User: How does a small helical binder grip a surface that mixes arginines, glutamates and a few nonpolar side chains? That is the problem posed by this site on a DUF6471 domain-containing protein from Cupriavidus.

Target: MRLHCETIVAHIDTPWTRLASLTARGLLARKGCTYDELSRTLGSIGIEESPKSVELRIQRGAFRCSFFLQLVCALHADLPTALQRILDNKTTWEDACREIALAHLPEGAFSPRLSKRLEQAGIHISPTQLESRVNSGTFSFALLLQLSHVYPIPGLERFVDCSDVAKAASEADVAHP

Starting binder, 75 residues: MSLRERRELRRLRPHLGEAIAAYSRETGRSEAEIEAEVDEALSKPAAIDYVDEVEELLGRGNYVEVIEKLLDVRR

A model of the two together, with the target as the first chain:
């Protein structure tokens, strides 16, 4: 018996997770870093993960924003001063993610208005769930990319072109007319 | 896997019983076998990347799909 599901709505195979994957792979390519080397450098900052596990997570693109920050730190990627300060002063990776997101969201951001703007950009998340994920710092890097389409994050353009973010938003909107 | 991520996955685990039962009924496989495979999947670092989707599927009552997604972690 075949399972009858809607078209894949999984967080793993969307324009946003594909962009997140391409962004992480692009960073590795620019740094000339293999997955074996990445695993070792992550280990040097206290993150124990095999090269195969890291590669699979990057290829899926559903990794958390905290994981992307670990990549940035392990690879010594350049950040603007404000973002570098957040990473330098973090208590946890999740706290850094929370601070980055909140620094770029307006007051009252977790309102029906933001959810509507995000929905128009192909982002289907309730205000309550968005607030929970942002405040705990457990949101995916793909969600950060989605948010950056609505509220720009200075420094993110070092890793992903604004035109590619806009293209992902356009593709996501077409998939959910 | 960080201590925070381990705690997060541990908090998810008690909510999977109904999904394991539904998957067992759908596939004819024993619940004990499915439970062991789910526990194996939750032991892997990549499992944390599935939590948001699993929670969404649980909220919708899409229990068979919950287990299908978790078993994908084992690759």

Advisor: It has to balance charge pairing against close packing. The structures and outcomes here are all computed predictions, not measurements. At the start, the binder's third helix makes most of the contacts, helped by the first. Each design adds mutations to the baseline, the best binder so far, and is compared with it.

User: How do D49Y, Y50V and R75Q change binding to the target?

Advisor: They sharply erode predicted binding, leaving no reliable pose. In the baseline, Asp49 forms a salt bridge with target Arg57 and packs against Ala62 and Phe63, while Tyr50 lies against target Ile12 and hydrogen-bonds to Arg60. Arg75 only grazes the target. Losing both a charge pair and a broad ring is a plausible cause.

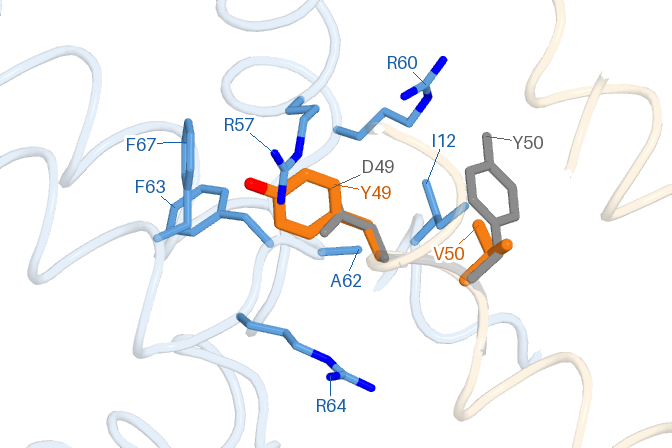
D49Y and Y50V overlaid on the baseline pose near target Ile12, Arg57 and Arg60, with old side chains gray, new ones orange and target residues blue. Dashes in these pictures mark polar contacts in a single prediction; only those that persist from model to model count as bonds in the text.

User: How do D52G and E68A alter the way the binder recognises the target?

Advisor: Predicted recognition is about unchanged, so the baseline stays. Asp52 pairs with target Arg64 and Arg133, whereas glycine barely reaches Arg133, and the pose shifts. Position 68 has no steady contact either way. Those salt bridges appear dispensable.

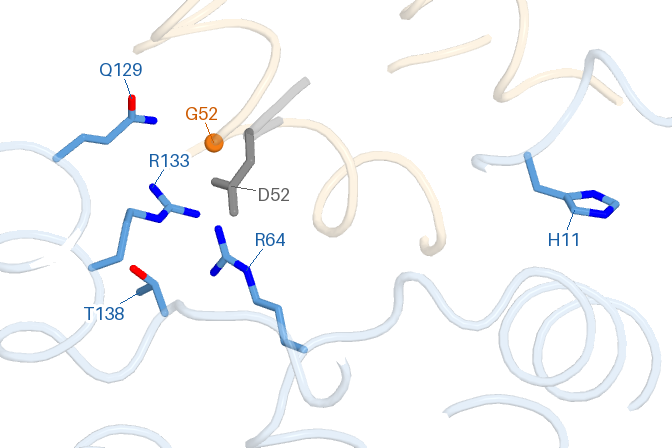
D52G beside target Arg64 and Arg133.

User: Do A36F, D72K and R75Q leave the target bound more firmly?

Advisor: No, less firmly, by prediction. Position 36 stays off the interface. Lys72 and Gln75 lose their predecessors' light contacts with target Arg60. Swapping an acid for a base near that arginine may be unfavorable, but such faint contacts settle little.

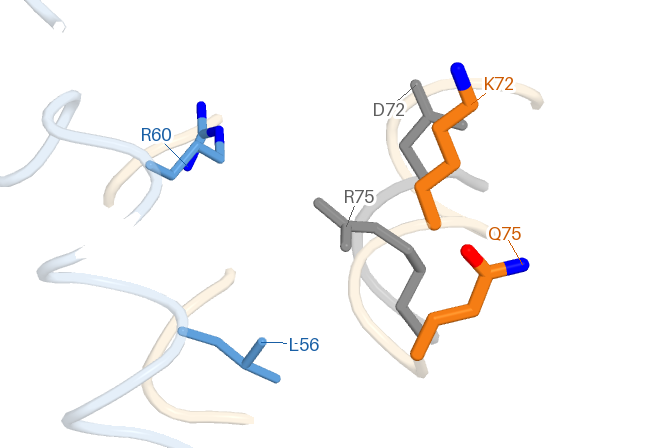
D72K and R75Q near target Leu56 and Arg60.

User: Does the design with E8Y, P45T and D49V lose affinity?

Advisor: Yes, much of its predicted affinity is lost, and no dependable pose emerges. The mutations remove the acids that pair with target Arg64 and Arg57, plus the proline resting on target Glu49. Neutral replacements cannot make those salt bridges, which may explain the loss.

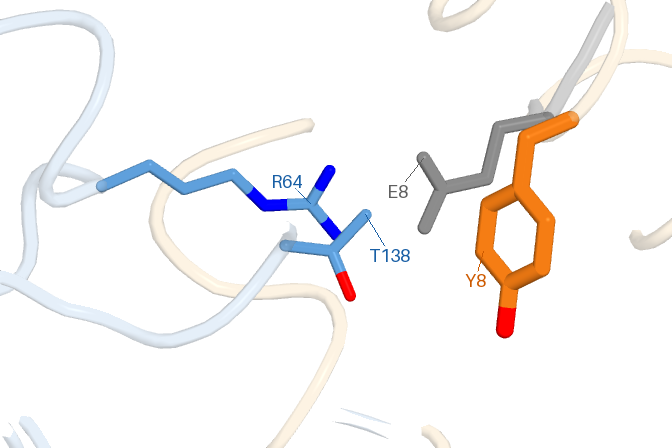
E8Y overlaid on the baseline pose near target Arg64 and Thr138.

User: What do I34V and K69I do to binding?

Advisor: They boost predicted binding, and this becomes the baseline. Position 34 stays away from the target. Lys69 has no steady contact, but Ile69 packs against target Ile12, a nonpolar match that may account for the gain. Binder Tyr50 also trades its hydrogen bond to Arg60 for packing on Ala62.

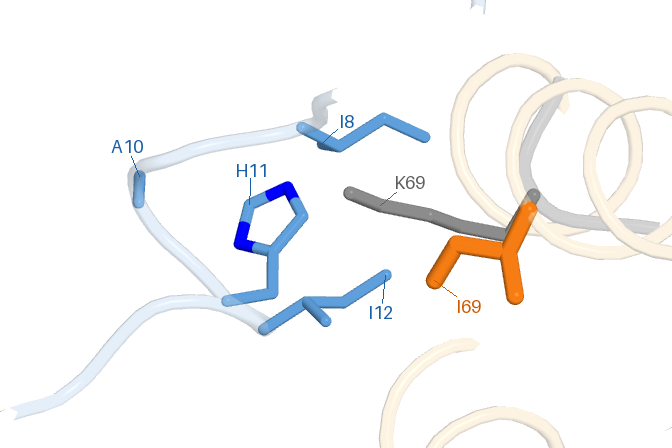
K69I beside target Ile8 and Ile12.

User: How do R4K, E5D and I69Q affect recognition?

Advisor: It is essentially unchanged in the model, so the baseline stays. Lys4 still packs on target Glu94 but lacks arginine's salt bridge there and its hydrogen bond to the Ser136 backbone. Asp5 keeps an acid near Glu94. Gln69 exchanges Ile12 packing for a hydrogen bond to the target's Ile8 backbone, and Tyr50 swaps back from Ala62 to Arg60. Position 69 apparently need not be nonpolar.

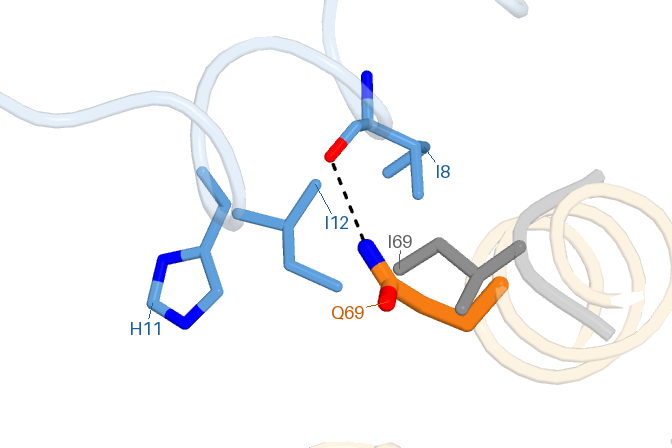
I69Q near target Ile8, His11 and Ile12.

User: Is the target held more firmly with V51A and D52S?

Advisor: No, the modelled grip is far weaker. Val51's light touch on target Arg64 and Asp52's salt bridge to Arg133 disappear. The pose shifts, and binder Arg4 and Asp72 lose contacts too. Since glycine is tolerated at 52, the missing acid is an unlikely sole cause; the smaller residue at 51 or serine itself may matter.

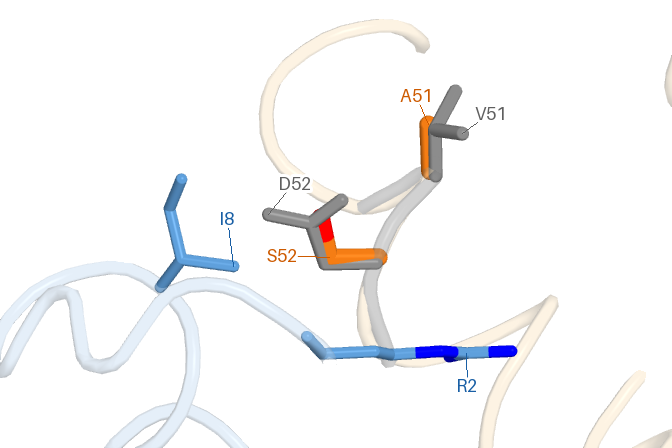
V51A and D52S, with the old binder laid onto the new pose, near target Arg2 and Ile8.

User: Do D52G and D72S cost affinity?

Advisor: No, predicted affinity is preserved, and the baseline stays. Gly52 gives up the salt bridge to target Arg133, and position 72 loses its backbone hydrogen bond to Arg60. Binder Glu8 and the Arg75 backbone pick up those respective partners, which may compensate.

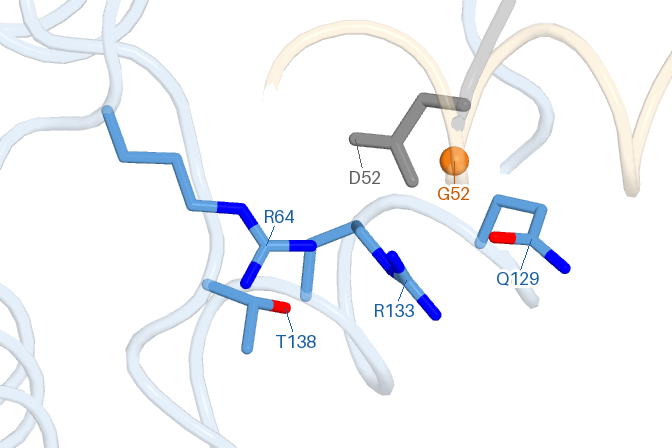
D52G near target Gln129 and Arg133.

User: Briefly, how do P45Y and D49P change binding?

Advisor: They severely erode predicted binding, with no credible pose left. Tyrosine puts a large ring where Pro45 meets target Glu49. Pro49 cannot pair with target Arg57 and may distort the third helix.

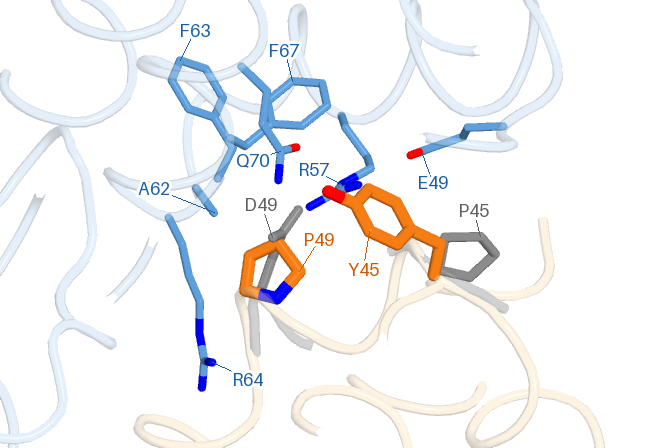
P45Y and D49P overlaid on the baseline pose near target Glu49, Arg57 and Phe63.

User: What happens to recognition with A46G and E68L?

Advisor: It worsens greatly in the prediction, and the binder adopts a different pose. Gly46 loses alanine's packing on target Arg57. Position 68, which as glutamate brushes target Ile8, now packs against Arg57 and Arg60. Glycine may loosen the helix, or leucine may favor the other placement.

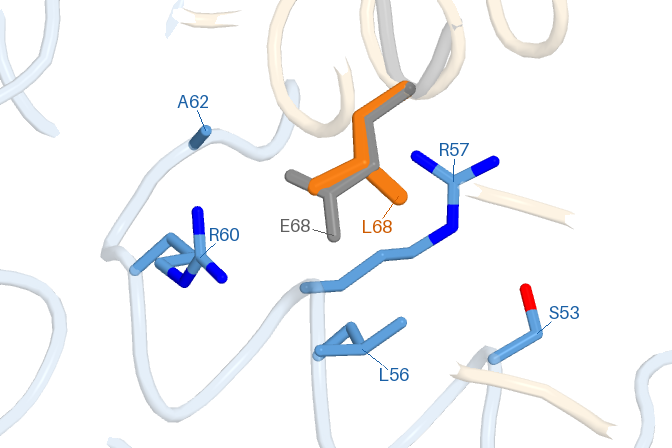
E68L near target Arg57 and Arg60, with the old binder laid onto the new pose.

User: Do R4K and P45N make for a firmer hold?

Advisor: No, the computed hold is about as firm, and the baseline stays. Lys4 keeps the salt bridge to target Glu94 but not the hydrogen bond to Ser136. Asn45 retains the packing on target Glu49 and adds a hydrogen bond, while binder Glu53 loses its packing on His11. A compact polar residue seems acceptable at 45.

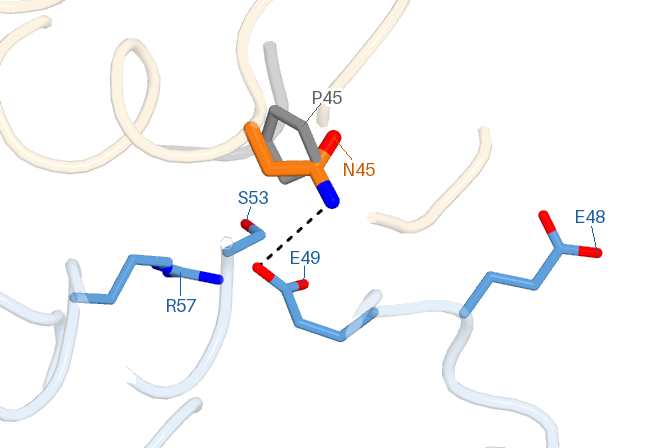
P45N beside target Glu48 and Glu49.

User: Is affinity lost with E5F, E53Y and E65R?

Advisor: Yes, predicted affinity falls. Phe5 removes an acid near target Glu94, which ought to help. But Glu53 and Glu65 both contact target His11, and their replacements go elsewhere: Tyr53 to Ile12, Arg65 to the Val9 backbone. Abandoning the histidine may be the cost.

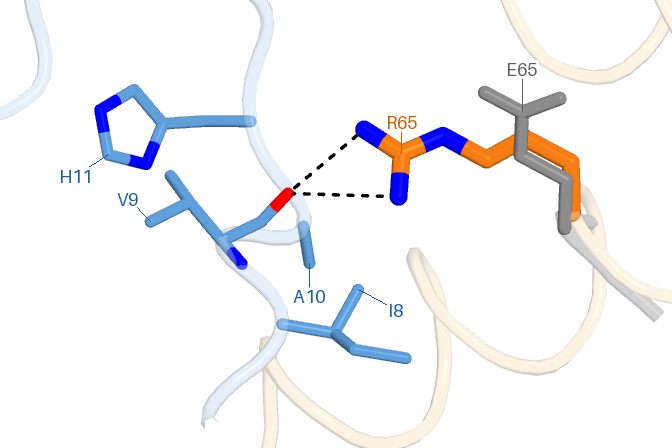
E65R near target Val9 and His11.

User: What is the effect of E5R and R75H on binding?

Advisor: They erode predicted binding badly, and no reliable pose remains. Arg5 might be expected to suit target Glu94 better than glutamate does, and Arg75 only skims target Leu56 and Arg60. The contacts do not explain this result.

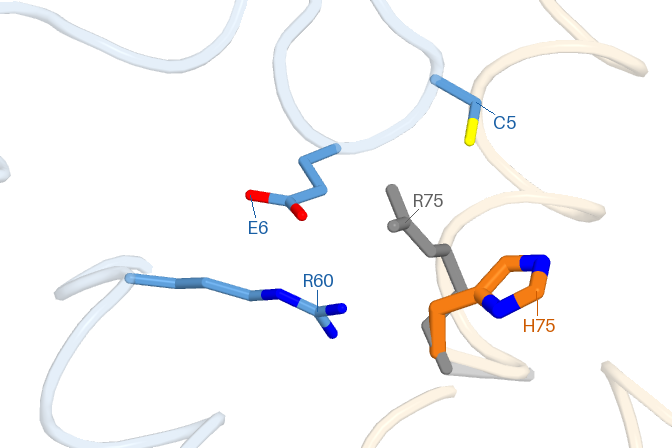
R75H overlaid on the baseline pose near target Cys5, Glu6 and Arg60.

User: How is recognition altered by M1Y and P45Y?

Advisor: Modelled recognition becomes much worse. Position 1 moves its faint contact from target Glu48 to Ile47. Tyr45 still packs on target Glu49, but binder Arg4 loses its salt bridge to Glu94. Bulk at 45 may disturb the fit, though Tyr1 could also be responsible.

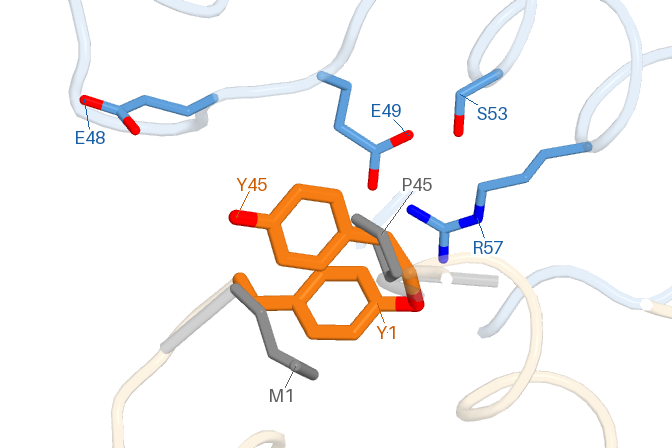
M1Y and P45Y near target Glu48 and Glu49.

User: Would P45E, Y50Q and V73W bind the target more firmly?

Advisor: No, far less firmly by prediction, with no trustworthy pose. Glu45 brings an acid toward target Glu49, Gln50 removes the ring that packs on Ile12 and Ala62, and Trp73 adds bulk near Arg60. Any of these could contribute.

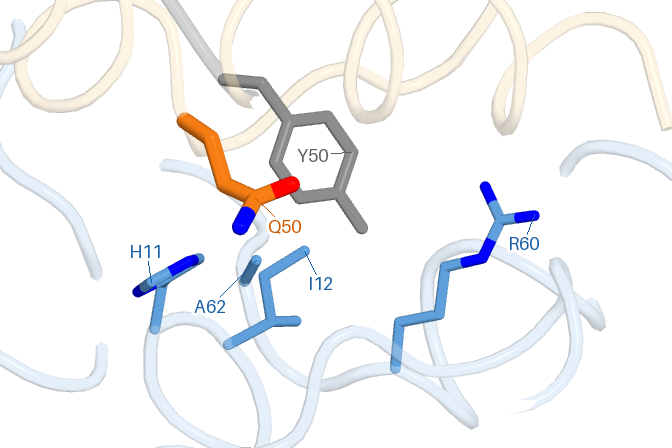
Y50Q overlaid on the baseline pose near target Ile12, Arg60 and Ala62.

User: Does the design with D52G and E65Q lose affinity?

Advisor: No, it gains predicted affinity and becomes the baseline. Gly52 again drops the salt bridge to target Arg133. Gln65 gives up glutamate's hydrogen bond and packing with His11, just grazing Thr7 and Ile8. Binder Arg4 switches its hydrogen bond from target Ser136 to Thr92. Earlier designs with D52G are neutral, which hints at E65Q or the combination, but the contacts offer no clear reason.

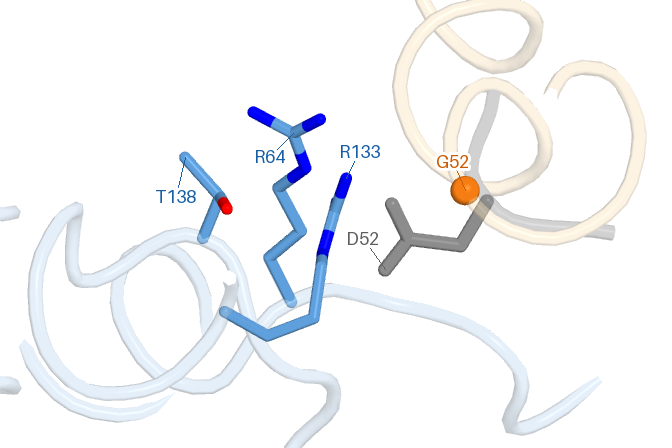
D52G near target Arg64, Arg133 and Thr138.

User: How do E68A, D72S and R74L change binding?

Advisor: They boost predicted binding, and all are kept. Ala68 trades glutamate's hydrogen bond and packing with target His4 for packing on Ile8. Ser72 loses the backbone hydrogen bond to Arg60 and lightly touches it and Ile12. Position 74 has no steady contact. A snugger fit at Ile8 may help, although E68A and D72S each appear earlier in neutral designs, so no single mutation earns the credit.

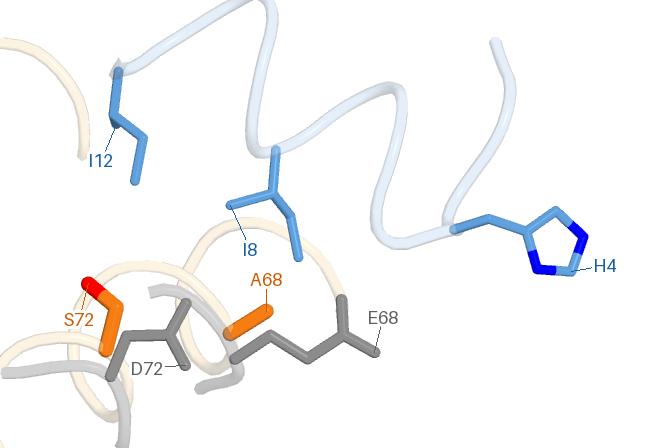
E68A and D72S near target His4, Ile8 and Ile12.

User: Which design is best overall?

Advisor: That last one, predicted to bind far better than the start, with a confidently modelled interface. It carries I34V, D52G, E65Q, E68A, K69I, D72S and R74L.

Final binder: MSLRERRELRRLRPHLGEAIAAYSRETGRSEAEVEAEVDEALSKPAAIDYVGEVEELLGRGNYVQVIAILLSVLR

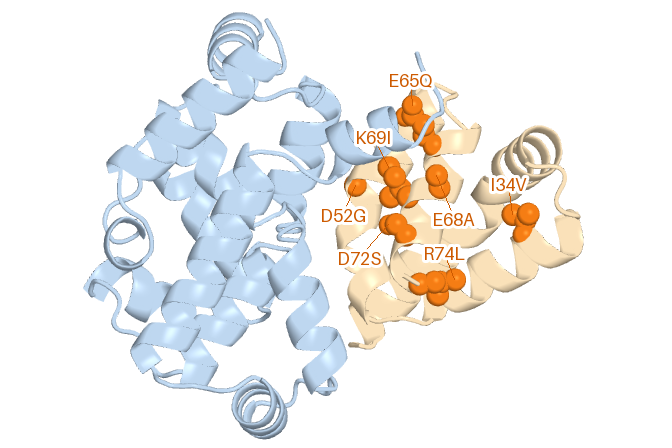
The final complex, with the target pale blue, the binder pale orange and side chains that differ from the start as orange spheres.

User: What does this target want from a binder?

Advisor: The predictions favor keeping the third helix's core: an acid at 49 for target Arg57, alanine at 46 against the same arginine, Ile48 against Arg64, and an aromatic ring at 50 over Ile12 and Ala62. In the first helix, they favor a base at 4 for target Glu94 and an acid at 8 for Arg64.

Along the target's stretch from Thr7 to Ile12, the best model places Ala68 on Ile8 and Ile69 on Ile12, with Glu53 and Gln65 both hydrogen-bonding to His11. The backbone at binder positions 73 and 75 engages target Arg60. Position 52 needs no acid and accepts glycine, while 45 suits a compact residue such as proline or asparagine.

The predictions disfavor replacing Asp49 or Tyr50, putting tyrosine at 45, and shrinking Ala46 or Val51. Each of those changes comes bundled with others, so these are cautions rather than isolated effects.